Client: The target is an HTH arsR-type domain-containing protein: MAKATVLPERQRGVCCPPRLLLPAAKVDDLAELLKAIADPTRLQMVLALREASEPVCVCDFTAAFELSQPTVSHHMGKLREAGLVEASRRGIWTYYRLRRDLPAPVRRLIASLG

The starting antibody Fv is: VH: QVQLVQSGAEVKKPGASVKVSCKAFGYTFTDFGIHWVRQAPGQGLEWVGWIDPLDGDTNYAQKFQGRVTMTRDTSISTAYMELSRLRSDDTAVYYCARPDDYNLTLAIWGQGTMVTVSS VL: DIQMTQSPSSVSASVGDRVTIACRASESIGSLLNWYQQRPGKAPQLLIYAASNLESGVPSRFSGSGSGTDFTLTINSLQPEDFATYYCQQRMRIRRTFGGGTKLEIK

This is the structural model for those sequences.
Amino acid sequence: MAKATVLPERQRGVCCPPRLLLPAAKVDDLAELLKAIADPTRLQMVLALREASEPVCVCDFTAAFELSQPTVSHHMGKLREAGLVEASRRGIWTYYRLRRDLPAPVRRLIASLG
Amino acid sequence: QVQLVQSGAEVKKPGASVKVSCKAFGYTFTDFGIHWVRQAPGQGLEWVGWIDPLDGDTNYAQKFQGRVTMTRDTSISTAYMELSRLRSDDTAVYYCARPDDYNLTLAIWGQGTMVTVSS
Amino acid sequence: DIQMTQSPSSVSASVGDRVTIACRASESIGSLLNWYQQRPGKAPQLLIYAASNLESGVPSRFSGSGSGTDFTLTINSLQPEDFATYYCQQRMRIRRTFGGGTKLEIK
């Protein structure tokens, strides 16, 4: 077994701040994305869309989540505003899918969920 | 320093084709889509199309369907736009652009390539 | 395609003036609207994204507002470097569409 690493003794009043990896504007963009998916209902919707091979009808979400159509549309609206999903119509029905043009960092984030 | 660098100006005759290149620097080329936008002299910006460098998937504006082909070579981090059967009204500056890291806003633009179509 | 209508097509203004530029989408795009500034002979530069968020390095005299179909770019206290052409653009679809542009000229 390797010996445990002993941290160097610190001098009082001497600080070495960690390196900040992202510019502030990019942190804000990522935080808004994470807020959009940090809701349990929206997280499950994103996971369902990730696994679906075809666009998913609003009615399938209302049935699966036992939610009203306006409530499903509200949550999907949040995901659309975050740039994660797109909507399409076929007749009277609204369908949702993950956007095909998501940048790879976003795609990797979604792939790592659940 | 994320950067897109485009090929030089082209002069073509009507009926010819042109192929413009866009070389990516400072990031993983296959991570972000490349959009092509053109601007005729004195006119506004017009979206031409998009390519996903990872798998080569494309989407073209209806106006260019059948005349434009977008490709890429991932080994040299370069996207291409080829426009065929050129007309005088295809005279424009052609830009490539890439979205920002966490949203779909076109934040990074190439310097533009002037394509002139004249008799 | 989502049509973007921009008005006015040109504005004459003086340094220090306040200018407002309008953009209207043919259908609701939420807040998925960008503003670009383009100086002569240069590529467009992102100014505002998601209707109201300033891109890094953009002066606070620029502001954006609106959602749905109606959007506004406001420039408070114009500076000499602000005389350029401004474009709105929707990012709701892979197929982007731009407004026709507003040329801001010195009076």

Consultant: Every structure and binding outcome here is a computed prediction, not a laboratory measurement.

Client: Numbering each chain sequentially, with H: for heavy, L: for light and no prefix for the target, what does H:W50K do?

Consultant: Predicted affinity falls sharply. In the starting design, our baseline, H:Trp50 in CDR-H2 rests against target Asp101, in a loop. Lysine could in principle pair with that aspartate, but the variant has no reliable bound arrangement. The broad, rigid ring probably gives support that a thin, flexible side chain cannot, even with a complementary charge.

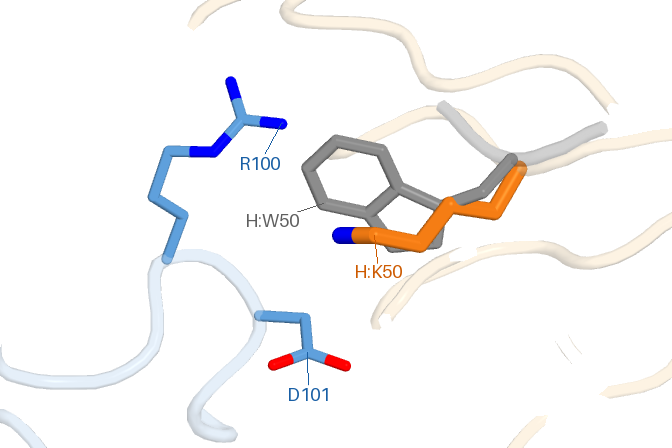
H:W50K is overlaid on the baseline pose near target Arg100 and Asp101, with the old side chain gray, the new one orange and target residues blue. In every panel, a dashed line is a polar contact in that particular model; some don't hold up in repeat predictions, and the text doesn't count them.

Client: What about H:Y102E together with L:S56G?

Consultant: There is a large fall in predicted affinity. H:Tyr102 in CDR-H3 lies against Asp29 and Leu30 on a target helix, whereas L:Ser56 in CDR-L2 has no consistent contact. The new contacts are uncertain. I suspect the glutamate, which removes a ring and brings negative charge toward an aspartate, but this variant does not separate the two mutations.

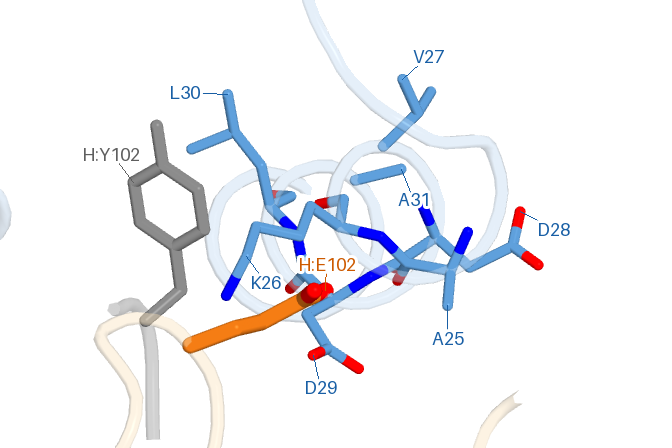
H:Y102E is overlaid on the baseline pose beside target residues including Lys26, Asp29 and Leu30.

Client: How does H:D31M fare when paired with L:R93D?

Consultant: Predicted affinity falls. H:Asp31 in CDR-H1 forms a salt bridge with target Arg108, and it sits against target Ala104 with a hydrogen bond between their backbones. L:Arg93 in CDR-L3 only grazes target Arg99. Neither replacement can be placed with confidence. Methionine cannot keep the salt bridge, which is a plausible cost, although the light-chain charge reversal may also contribute.

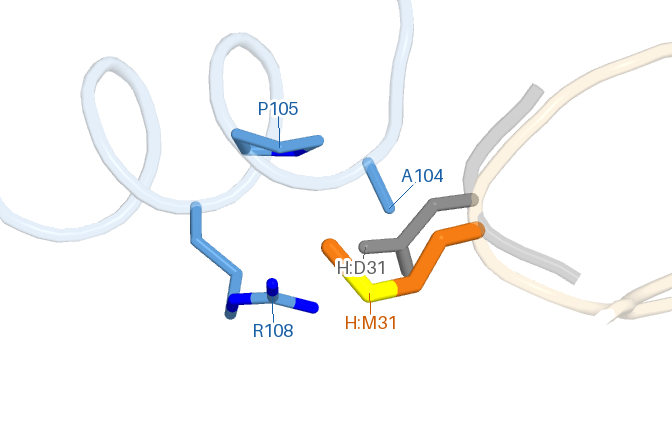
H:D31M is shown with target Ala104, Pro105 and Arg108.

Client: And H:D31E on its own?

Consultant: Here too predicted affinity falls. Glutamate keeps the charge that pairs with target Arg108 but is one carbon longer, and no dependable pose emerges. Charge alone therefore seems insufficient. Aspartate's shorter reach may be what lets the salt bridge and the backbone bond to target Ala104 form together.

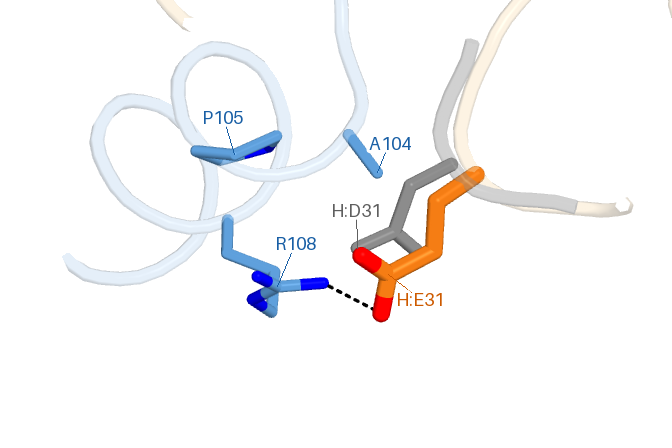
H:D31E appears alongside target Ala104, Pro105 and Arg108.

Client: What happens with H:L104Y plus L:R91Y?

Consultant: The pair makes predicted affinity fall. H:Leu104 in CDR-H3 nestles against Arg99, Asp101 and Pro103 of the target loop, while L:Arg91 in CDR-L3 has a backbone hydrogen bond to target Arg99. Where the tyrosines would sit is unclear. A bulky ring might crowd the space that leucine fills, but this variant alone cannot assign the loss to either mutation.

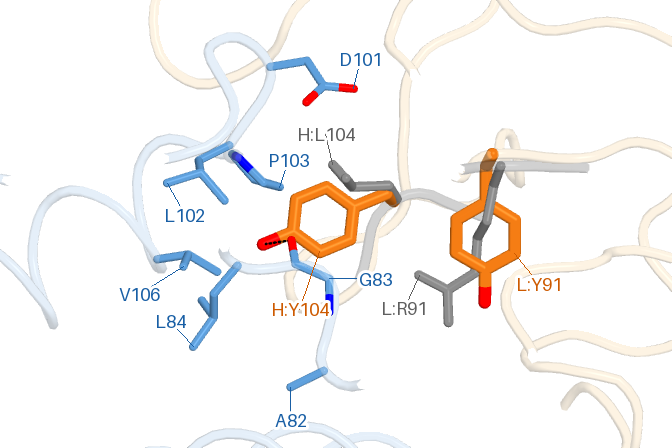
H:L104Y and L:R91Y are shown with target residues including Gly83, Asp101, Leu102 and Pro103.

Client: What does L:S31Y do?

Consultant: Predicted affinity falls below the baseline. L:Ser31 in CDR-L1 hydrogen bonds to Glu81 on a target helix. Tyrosine also carries a hydroxyl, but holds it much farther from the backbone, so it probably cannot reproduce that close contact. Its own position remains unresolved.

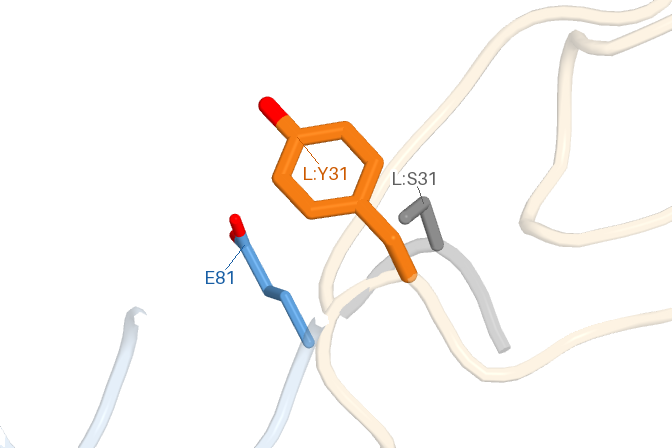
L:S31Y is drawn beside target Glu81.

Client: How about H:F32W?

Consultant: That brings a steep fall in predicted affinity. H:Phe32 in CDR-H1 lies against target Pro103 and Pro105, where the loop enters a helix. Proline rings make good partners for aromatic faces, yet the tryptophan variant has no trustworthy pose. My inference is that the larger double ring does not fit this spot.

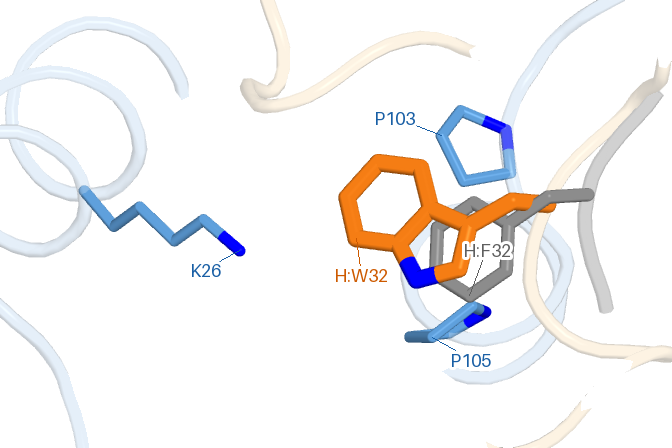
H:F32W is shown with target Lys26, Pro103 and Pro105.

Client: And L:M92W?

Consultant: Predicted affinity is about level, so the baseline stays. L:Met92 in CDR-L3 makes a backbone hydrogen bond to target Arg99. Tryptophan keeps that bond and also leans on target Arg80. The position apparently has room for bulk, though the added contact brings no clear benefit.

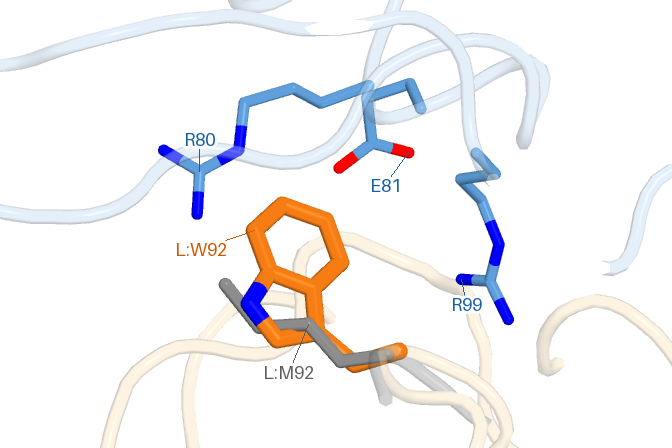
L:M92W appears with target Arg80, Glu81 and Arg99.

Client: What comes of L:L32D?

Consultant: There is little change in predicted affinity, and the mutation is not kept. L:Leu32 in CDR-L1 rests against target Glu81. Aspartate instead forms a salt bridge with target Arg80, while neighbouring L:Ser31 loses its hydrogen bond to target Glu81. The gain and the losses may roughly cancel.

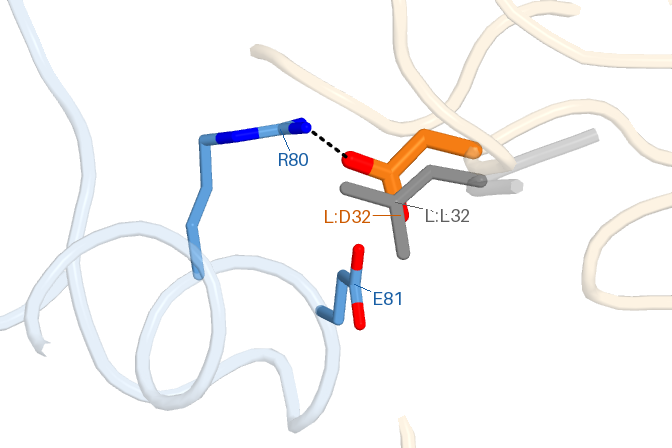
L:L32D is drawn with target Arg80 and Glu81.

Client: What is the effect of H:L54F?

Consultant: Predicted affinity falls. H:Leu54 in CDR-H2 only brushes target Arg107, and the phenylalanine variant cannot be positioned reliably. The contacts do not explain this result.

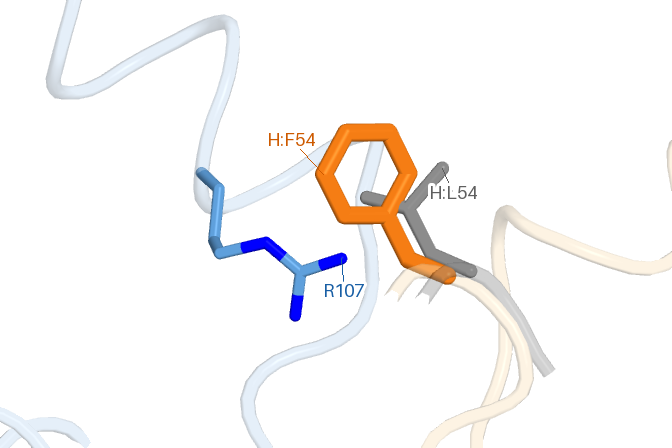
H:L54F is shown next to target Arg107.

Client: How does H:N103Y compare?

Consultant: Its predicted affinity falls far below the baseline. H:Asn103 in CDR-H3 hydrogen bonds to target Asp29, a job suited to a compact amide. No convincing pose is available for tyrosine, but it likely overshoots that partner and crowds a site where H:Tyr102 and framework residue L:Tyr49 also meet the same aspartate.

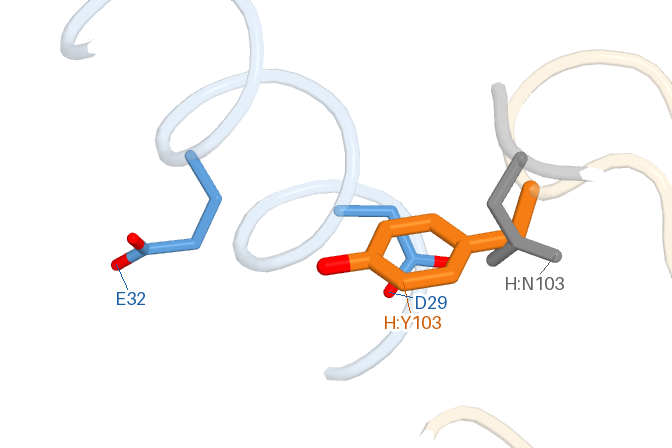
H:N103Y appears beside target Asp29 and Glu32.

Client: What about H:Y102H?

Consultant: Predicted affinity falls steeply. Histidine is smaller and more polar than tyrosine and may cover target Asp29 and Leu30 poorly, though its contacts cannot be established. This single mutation shows that the position is sensitive, which supports, without proving, my suspicion about H:Y102E.

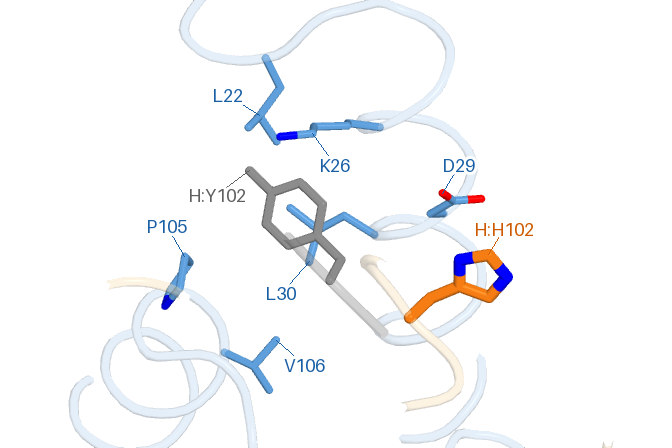
H:Y102H is shown among target residues including Asp29, Leu30, Pro105 and Val106.

Client: And L:R91Y by itself?

Consultant: Predicted affinity rises, and this variant becomes the baseline. Tyrosine keeps the backbone hydrogen bond to target Arg99. Elsewhere, H:Tyr102 gains contact with target Pro105, and L:Met92 with target Arg80. Removing a positive charge near an arginine-rich part of the target may let the loops settle closer. The result also points to H:L104Y as the likely liability in the earlier pair.

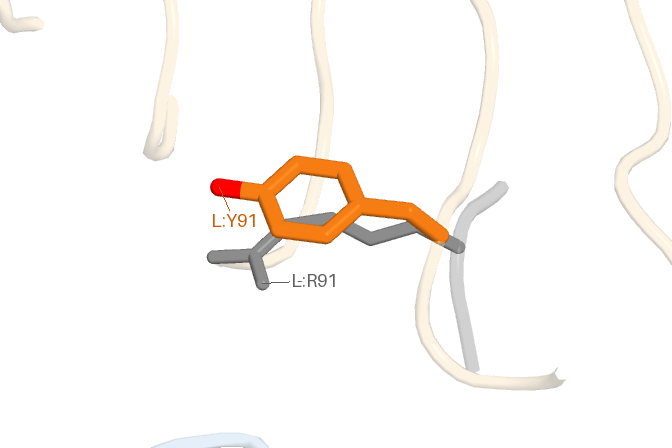
L:R91Y is shown with no target residue near enough to draw.

Client: What do L:M92V and L:R93V do together?

Consultant: They give a rise in predicted affinity, and both join L:R91Y in the baseline. Before and after, both positions have backbone hydrogen bonds to target Arg99, and L:92 touches target Arg80. The addition is a backbone hydrogen bond between L:Ser28 and target Arg80. Branched valines may steady CDR-L3, and losing another arginine may ease repulsion, but neither mutation can be credited separately.

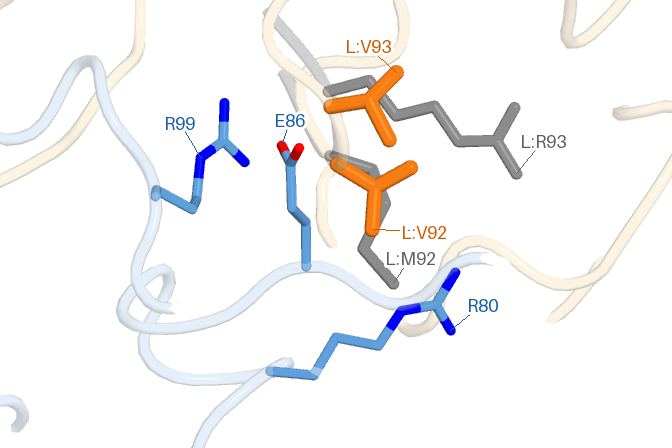
L:M92V and L:R93V appear with target Arg80, Glu86 and Arg99.

Client: How does H:D101S turn out?

Consultant: Predicted affinity holds roughly steady, leaving the baseline as it is. H:Asp101 in CDR-H3 forms a salt bridge with target Lys26. Serine gives that up and just skims target Pro103, Pro105 and Val106. The bridge seems to add little overall, perhaps because H:Asp100 also pairs with that lysine.

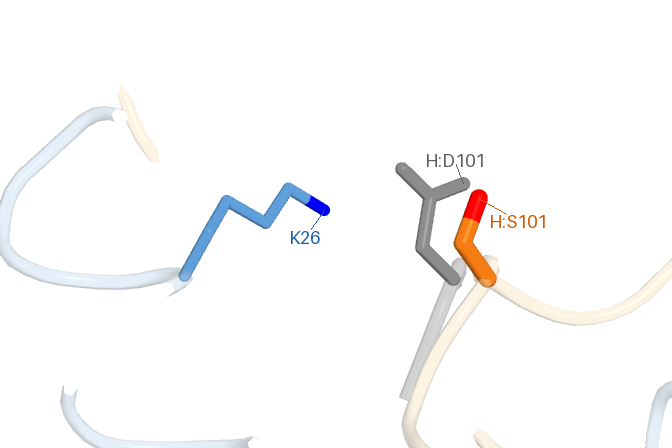
H:D101S is drawn with target Lys26.

Client: And H:D101L?

Consultant: With leucine, predicted affinity rises, and the mutation is kept. The salt bridge to target Lys26 gives way to packing against target Pro103 and Pro105. Nearby, H:Asp31 gains contact with target Pro105 as H:Phe32 loses it, and H:Leu104 leaves target Asp101. Since serine also removes the charge without a gain, the benefit probably comes from covering the prolines with a nonpolar side chain.

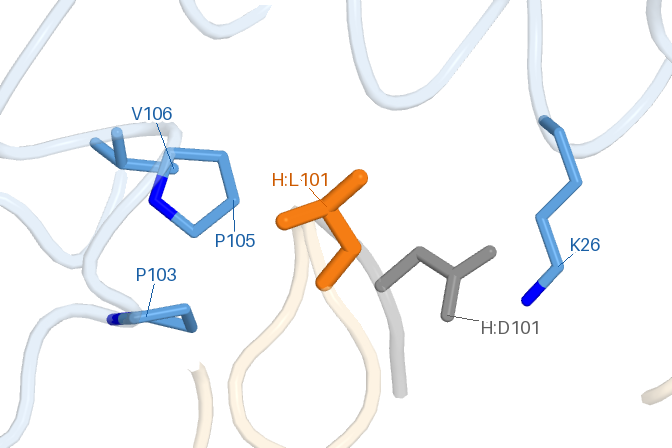
H:D101L is shown with target Lys26, Pro103, Pro105 and Val106.

Client: Which design is best overall?

Consultant: The one carrying H:D101L, L:R91Y, L:M92V and L:R93V. Its predicted affinity is far above that of the start, with moderate confidence in the modelled interface. Its sequence is: VH: QVQLVQSGAEVKKPGASVKVSCKAFGYTFTDFGIHWVRQAPGQGLEWVGWIDPLDGDTNYAQKFQGRVTMTRDTSISTAYMELSRLRSDDTAVYYCARPDLYNLTLAIWGQGTMVTVSS VL: DIQMTQSPSSVSASVGDRVTIACRASESIGSLLNWYQQRPGKAPQLLIYAASNLESGVPSRFSGSGSGTDFTLTINSLQPEDFATYYCQQYVVIRRTFGGGTKLEIK

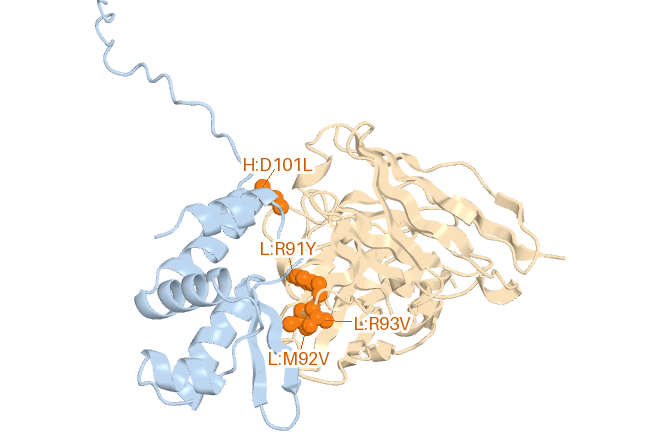
The whole final complex shows the target in pale blue, the binder in pale orange and side chains that differ from the start as orange spheres.

Client: So what does this target want from a binder?

Consultant: The predictions favor well-fitted nonpolar cover around target Pro103 and Pro105, supplied by H:Phe32, H:Leu101 and H:Leu104, with the broad ring of H:Trp50 against target Arg100 and Asp101. At the helix bearing target Asp29 and Leu30, they favor aromatic H:Tyr102 beside the compact hydrogen-bonding H:Asn103. Short polar residues suit two other sites: H:Asp31 by target Arg108, and L:Ser31 by target Glu81.

In CDR-L3, which meets target Arg99 through backbone bonds, they favor uncharged L:Tyr91, L:Val92 and L:Val93, with the valines supported only as a pair. L:32 and L:92 show some tolerance for different chemistry.

They disfavor bulkier aromatics at H:32, H:54, H:103, L:31 and probably H:104, and trading the rings at H:50 or H:102 for charged or more polar groups. Even close substitutes, such as glutamate at H:31 or tryptophan at H:32, lower predicted affinity, so size and reach appear to matter as much as chemical class.